A nanobody against an archaeal ubiquitin-like domain

The target is an archaeal protein containing a ubiquitin-like domain. The nanobody sits against a helix, the strand beside it and nearby loops, including the C-terminal tail.

Target sequence: MGSEFNITVIVSSSSKEVTLAVTDSNSVNSIMETLVETLHLSQKYVLTDDSNRILSGSLTCSDCGFHEGSKLLLIPDPTGGFYS

Starting nanobody: DVQLVESGGGLVQAGGSLRLSCAASGFTFSNYRMYWGRQAPGKGREWVSGITPDGGIKAYASSVKGRFTISRDNAKNTLYLQMNNLKPEDTALYYCVKSPRPGGDLEGPDEDDFYWGQGTQVTVSS

Backbone model:
């Protein structure tokens, strides 16, 4: 496990912020799983970076270039087939 | 039967520290996400912090970021919350909370399916 660092995830639907302590090897998918359960999310969400790119769940924090203080946005999945 | 027994609460001056513990039994502790929740007098329950089964990801509410640290010892079936720089607004009954499912499920669980312990009182005087 590499050095732990903090990232901030902003939930677009509520403007709430969640701080996550992660390492370079953690995947976007594991971050999403943690957020879904912690926040009791009932619909599909995607994680976006500061360039509004949707991040693939298989990428690691290292692949995404996350570092201490990185800010991410959690938005409802715009490509999901099921809304509500 | 699932049992979650919290300890380590007490009365402390503002700026002080406490370490909460939660002894877990009745399930395979290392397979489940675990949380700390709290309930201040006259208010609803709120989540405080969470941790993945292997401890690889930790989550914090903005109100406790930088002051509280969650950890777990899977060999001892114990969840911890280190609380530093305590403030009067941290006064609450603190609960150990077990996720209803093993890790890996992307759909959020129903709130009624989480298992909450009895709680340990934390009181922060100004």
């Amino acid at each position: 496990m590499g050095s732990e660092f903090n990232i901030t995830v902003i939930v677009s639907s509520s403007s709430k912020e969640v701080t996550l302590a992660v390492t370079d090897s953690n995947s976007v998918n594991s971050i999403m799983e943690t957020l879904v359960e912690t926040l009791h999310l009932s619909q599909k969400y995607v994680l976006t970076d500061d360039s509004n790119r949707i991040l693939s769940g298989s990428l690691t924090c290292s692949d995404c270039g996350f570092h201490e203080g990185s800010k991410l946005l959690l938005i409802p999945d715009p490509t999901g087939g099921f809304y509500s | 039967d699932v049992q979650l027994v919290e300890s380590g609460g007490g009365l402390v001056q503002a700026g002080g520290s406490l370490r909460l513990s939660c002894a877990a039994s009745g399930f395979t502790f290392s397979n489940y996400r675990m949380y700390w929740g709290r309930q201040a007098p006259g208010k609803g329950r709120e989540w405080v912090s969470g941790i993945t089964p292997d401890g690889g990801i930790k989550a914090y509410a903005s109100s406790v970021k930088g002051r509280f640290t969650i950890s777990r010892d899977n060999a001892k079936n114990t969840l911890y919350l280190q609380m530093n720089n305590l403030k009067p607004e941290d006064t609450a009954l603190y609960y150990c909370v077990k996720s209803p499912r093993p890790g890996g499920d992307l759909e959020g669980p129903d709130e009624d399916d989480f298992y909450w312990g009895q709680g340990t009182q934390v009181t922060v005087s100004s």

All structures and binding effects here are computed, not measured. Numbering runs sequentially along each chain, without an antibody scheme. Each round makes one swap in the parent, the best nanobody so far.

We begin with G108R in CDR3, where the glycine only grazes target V36 and L41. The variant is predicted to gain a great deal of affinity and becomes the parent. The arginine lies against target H40, L41 and S42, probably covering surface that glycine cannot reach.

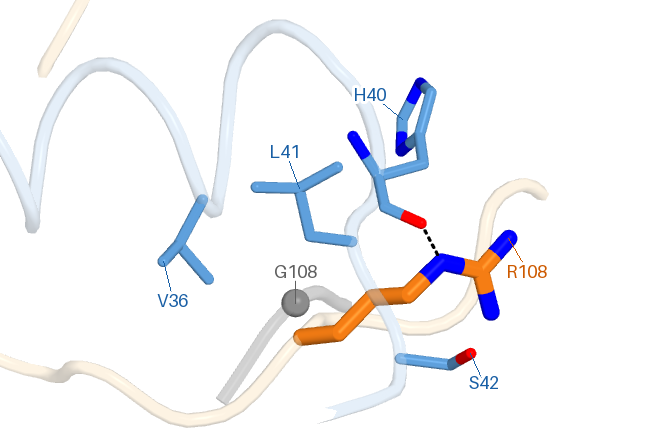
G108R beside target V36, H40, L41 and S42, with the old side chain gray, the new one orange and target residues blue. Each close-up shows one of several predicted models, with close polar atoms joined by dashes; a bond that most other predictions lack is treated as absent in the text.

S99G removes a CDR3 hydroxyl that hydrogen-bonds to target E37. The modelled consequence for complex formation is a gain, and the swap is kept. Glycine hardly touches E37, but binder R33 and P100 now pack against it and binder L106 reaches target V36, while R108 leaves target H40 and L41. The extra room may let the neighbours settle.

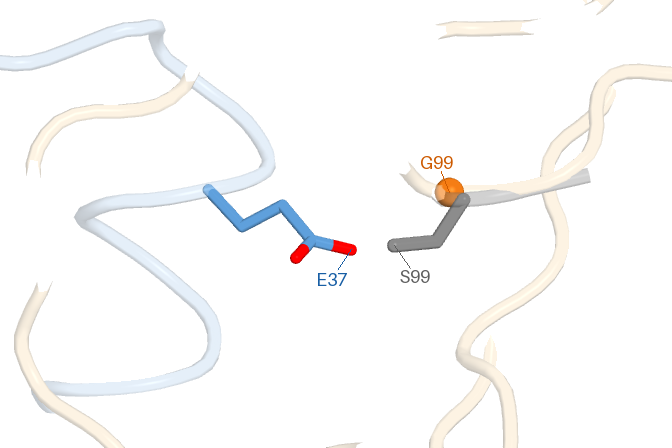
S99G with target E37.

K58I replaces a CDR2 lysine that has a salt bridge to target E4 and a backbone hydrogen bond to A21. Predicted binding is greatly diminished. The backbone bond survives but the salt bridge goes, and although binder R33 gains one to target E37, the charge pair with E4 seems hard to replace.

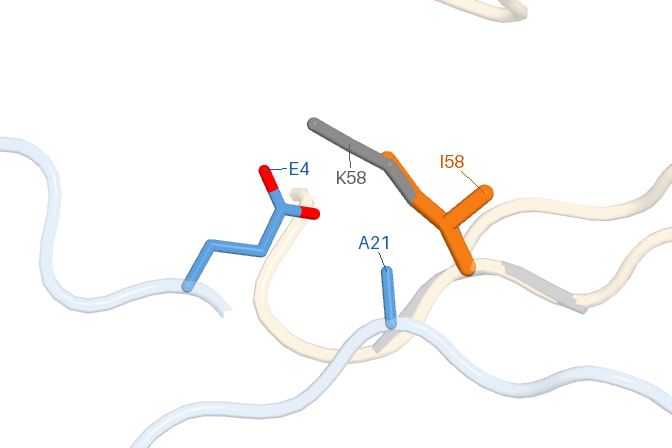
K58I with target E4 and A21.

R33N, in CDR1, changes an arginine that rests on target E33, T34 and E37 and forms a salt bridge with E33. The swap strongly destabilizes the computed complex. No reliable pose emerges, so we can only infer that this acidic helix face needs arginine's reach and charge.

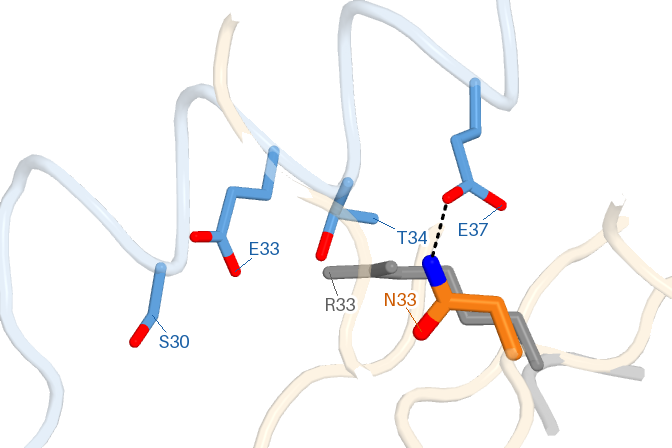
R33N with target S30, E33, T34 and E37.

P100S replaces a CDR3 proline lying against target E37. By the model's reckoning this is a stronger binder, and it becomes the parent. Serine hydrogen-bonds to E37 through both its hydroxyl and its backbone, which proline, lacking an amide hydrogen, cannot do. Binder R33 also gains a salt bridge to E37, and binder G104 bonds to target N29 and E33, suggesting a better-seated loop.

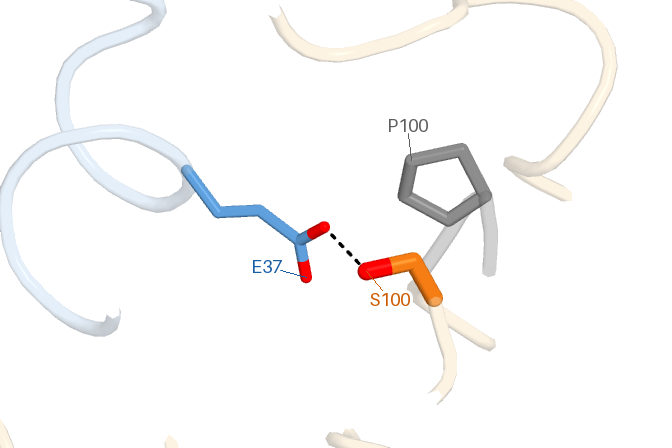
P100S with target E37.

G104D adds a side chain to that CDR3 glycine, whose backbone bonds to target N29 and E33. The prediction flags a large loss of affinity. The aspartate sits against E33, like charge beside like, and the backbone bonds go. Repulsion probably displaces the loop, since binder R108 also loses the target's tail.

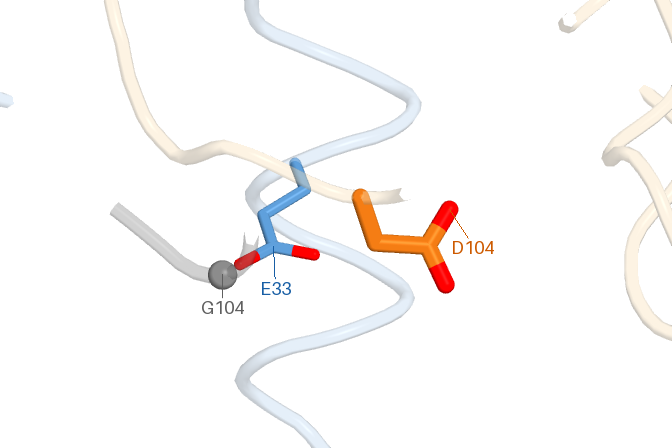
G104D with target E33, the old binder laid onto the new pose.

L106A shortens a CDR3 leucine nestled against target M32, E33 and Y83. The variant is expected to lose much of its affinity. Alanine makes no lasting contact and binder G104 loses its hydrogen bonds, so the leucine likely anchors this stretch of loop.

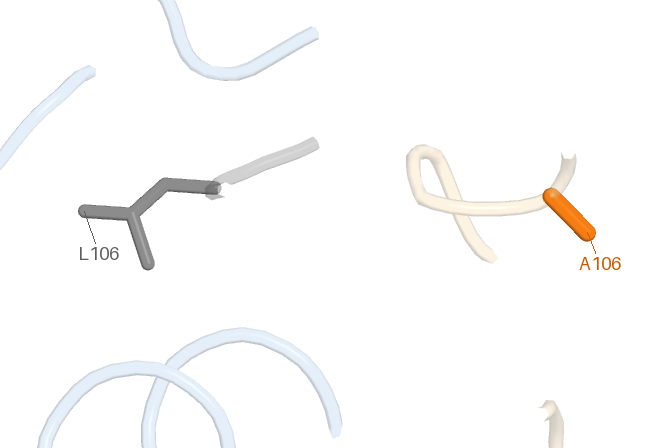
L106A, the old binder laid onto the new pose, with no target residue near enough to draw.

R108I revisits the arginine, which in the current parent lies along target S42 and Y83 and hydrogen-bonds to the backbone of Y83 and S84. The modelled result for complex formation is a large loss. Isoleucine retains only S42, apparently too short and branched to engage the tail.

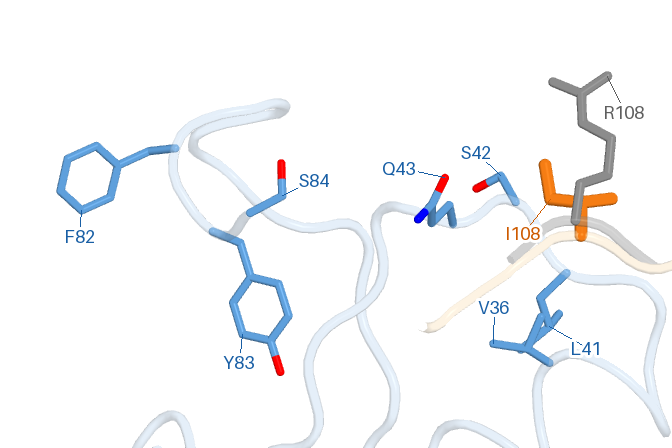
R108I with target V36, L41, S42, Q43, F82, Y83 and S84.

S100G strips the hydroxyl from the serine whose side chain and backbone both bond to target E37. Predicted binding is diminished. Only the backbone bond remains, which suggests that the hydroxyl contributes in its own right.

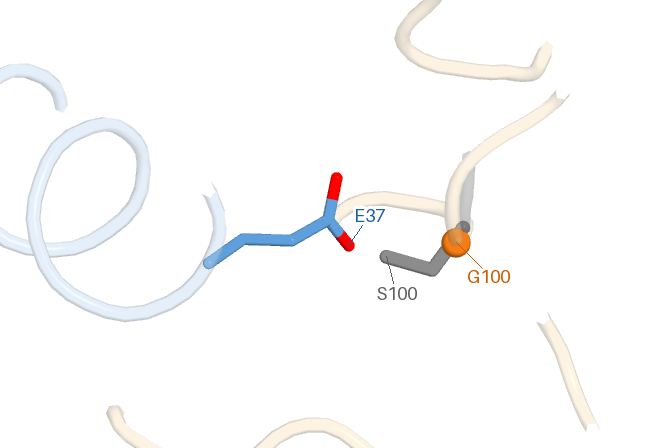
S100G with target E37.

I57T alters a CDR2 isoleucine that fits among target V22, N26, S30, I31 and T34. It heavily destabilizes the computed complex. The pose is too uncertain to read, but a smaller, polar side chain would plausibly underfill this partly hydrophobic pocket between strand and helix.

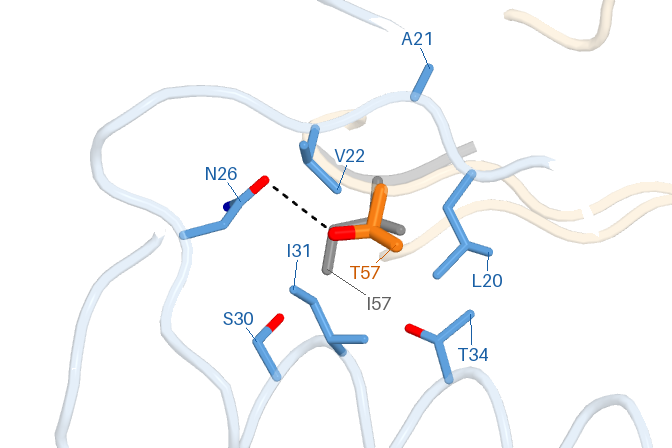
I57T with target L20, A21, V22, N26, S30, I31 and T34.

G99H puts a ring where the parent's glycine just brushes target E37. The model makes this a far weaker binder. There is no trustworthy pose to inspect, though crowding would fit with glycine also outperforming serine here.

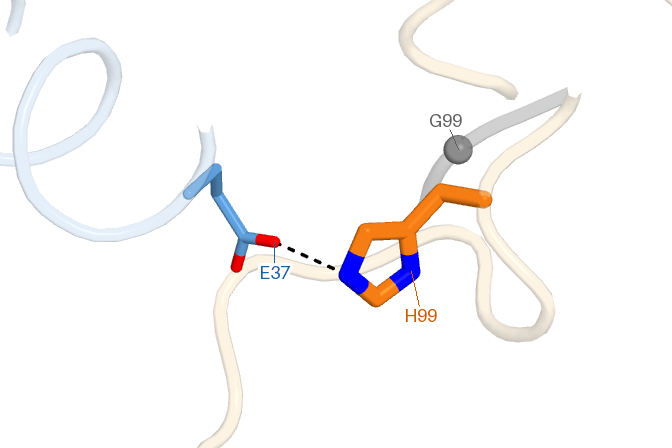
G99H with target E37.

E111G removes a CDR3 glutamate that hydrogen-bonds to target H40. A steep drop in affinity is predicted. Glycine has no stable contact, and the salt bridge from binder R33 to target E37 also disappears. The glutamate may hold the loop in place at the end of the helix.

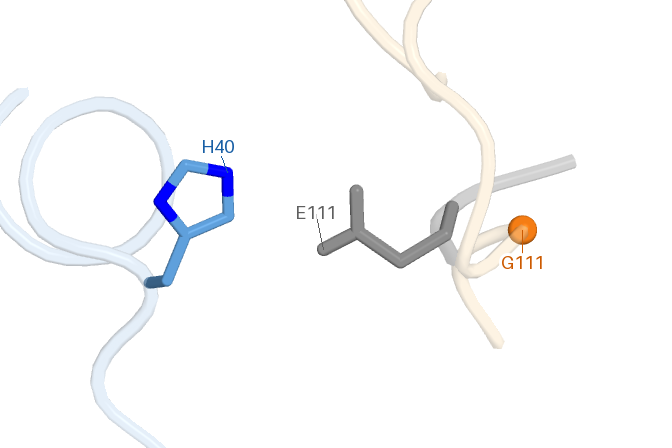
E111G with target H40.

R108Y tries an aromatic in place of the arginine spanning target S42, Y83 and S84. This variant is expected to lose affinity sharply. Tyrosine moves to target L41, S42 and Q43 and bonds to the backbone of K44, abandoning the tail, while binder G104 loses its bonds. Bulk alone seems no substitute for a long, flexible cation.

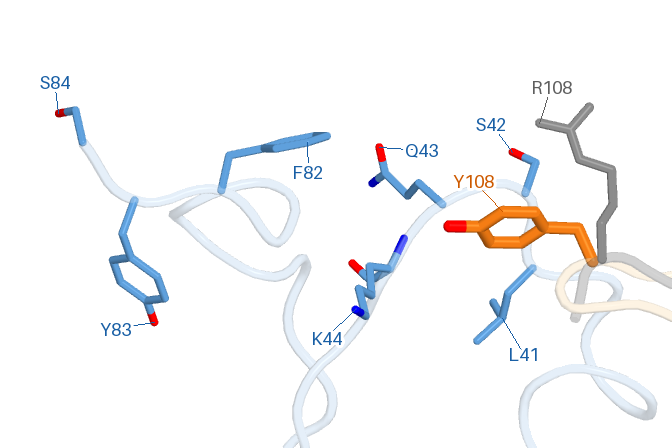
R108Y with target L41, S42, Q43, K44, F82, Y83 and S84.

R108K exchanges the same arginine, with its contacts to target S42 and the tail, for lysine. The model sees essentially no difference in complex formation, and the parent stays. Lysine keeps the packing on Y83 and the backbone bond to S84, suggesting that these matter more than arginine's other contacts.

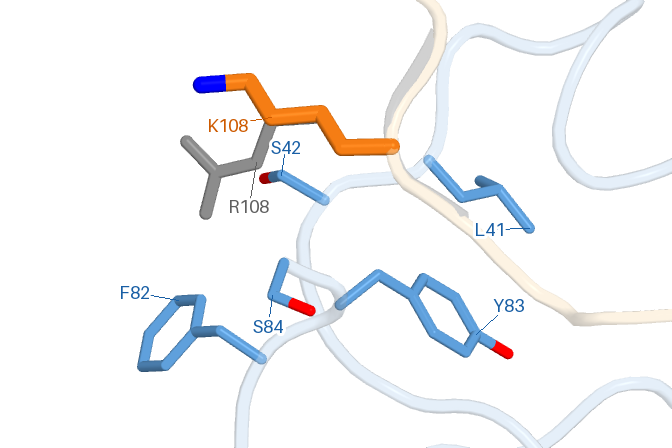
R108K with target L41, S42, F82, Y83 and S84.

L106F enlarges the leucine that sits on target M32, E33 and Y83. Predicted binding is reduced, though less severely than with alanine. The ring only skims target E33, V36, Y83 and S84, probably because its shape cannot settle into the leucine's place.

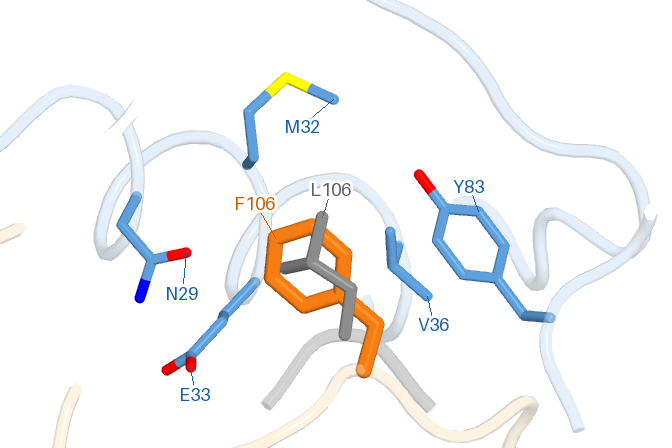
L106F with target N29, M32, E33, V36 and Y83.

T52D changes a CDR2 threonine in glancing contact with target T34. The computed complex is about as stable as before, so threonine stays. Aspartate hydrogen-bonds to T34, and binder Y35 to target T38, but the cost of taking a carboxylate out of water may cancel the benefit.

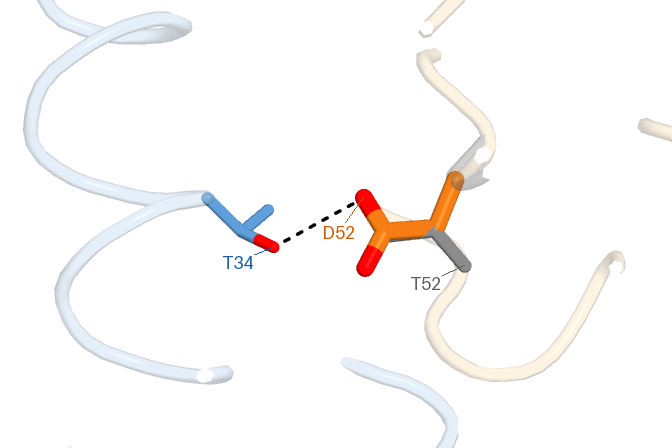
T52D with target T34.

L106I substitutes an isomer for the leucine against target M32, E33 and Y83. By the model's reckoning it binds about as well, and the parent is retained. Isoleucine keeps those contacts and adds target V36, consistent with a site suited to a medium-sized aliphatic group.

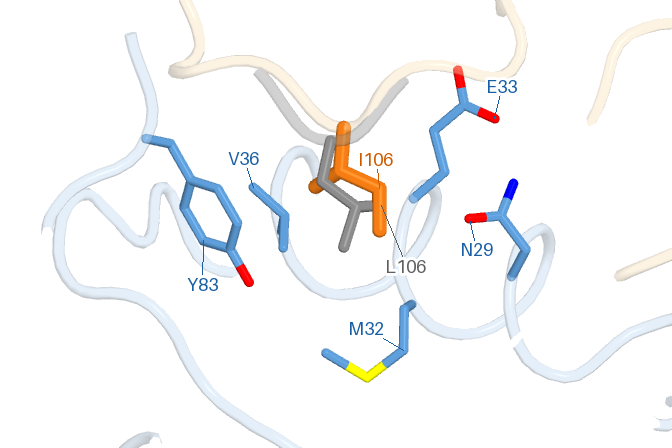
L106I with target N29, M32, E33, V36 and Y83.

G56S adds a hydroxyl to a CDR2 glycine that lightly touches target A21, V22, T23 and N26. The prediction suggests little change in affinity, and glycine stays. Serine hydrogen-bonds to N26, perhaps merely replacing a bond to water.

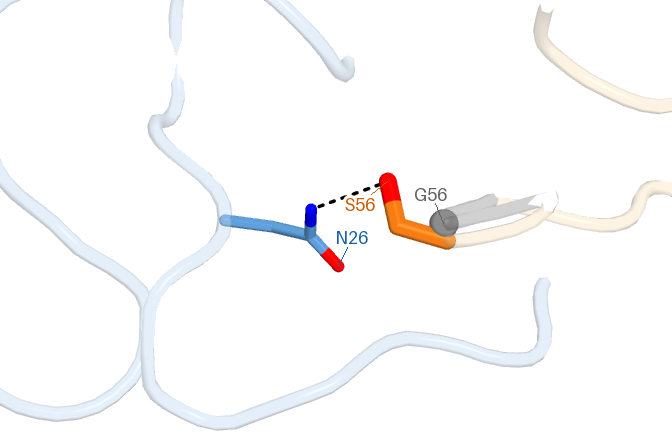
G56S with target N26.

The best design overall carries G108R, S99G and P100S. It is predicted to bind far better than the start, with a confidently modelled interface.

Final nanobody: DVQLVESGGGLVQAGGSLRLSCAASGFTFSNYRMYWGRQAPGKGREWVSGITPDGGIKAYASSVKGRFTISRDNAKNTLYLQMNNLKPEDTALYYCVKGSRPGGDLERPDEDDFYWGQGTQVTVSS

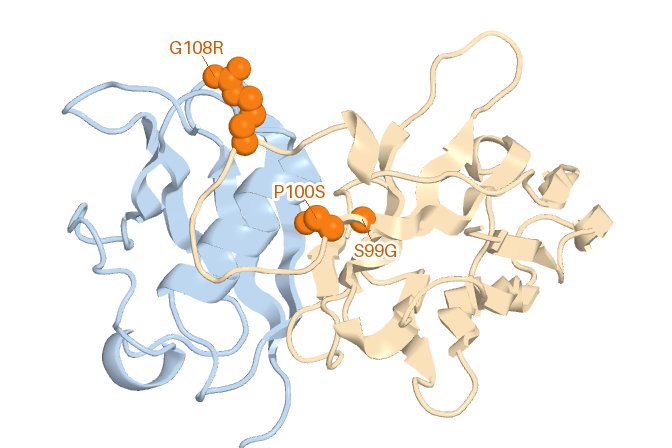
The whole final complex, target pale blue and binder pale orange, with side chains that differ from the start as orange spheres.

The predictions favor a binder that meets this target's acidic residues with positive charges and hydrogen-bond donors: R33 for target E33 and E37, K58 for target E4, and S100 for target E37. They favor glycine at binder 99 and 104, close to the helix, and E111 as a partner for target H40. Aliphatic side chains suit the hydrophobic patches, with isoleucine at binder 57 between strand and helix, and leucine or isoleucine at 106 against target M32 and Y83. Binder 108 does best with arginine or lysine reaching the tail. Binder Y35, W47, Y60 and F114 also line the interface but are untested.

The things to avoid, by these predictions, are an acid beside target E33, bulk at binder 99, aromatics at 106 or 108, and smaller replacements for the side chains that anchor the interface. Extra hydrogen bonds from binder 52 or 56 bring no clear predicted gain.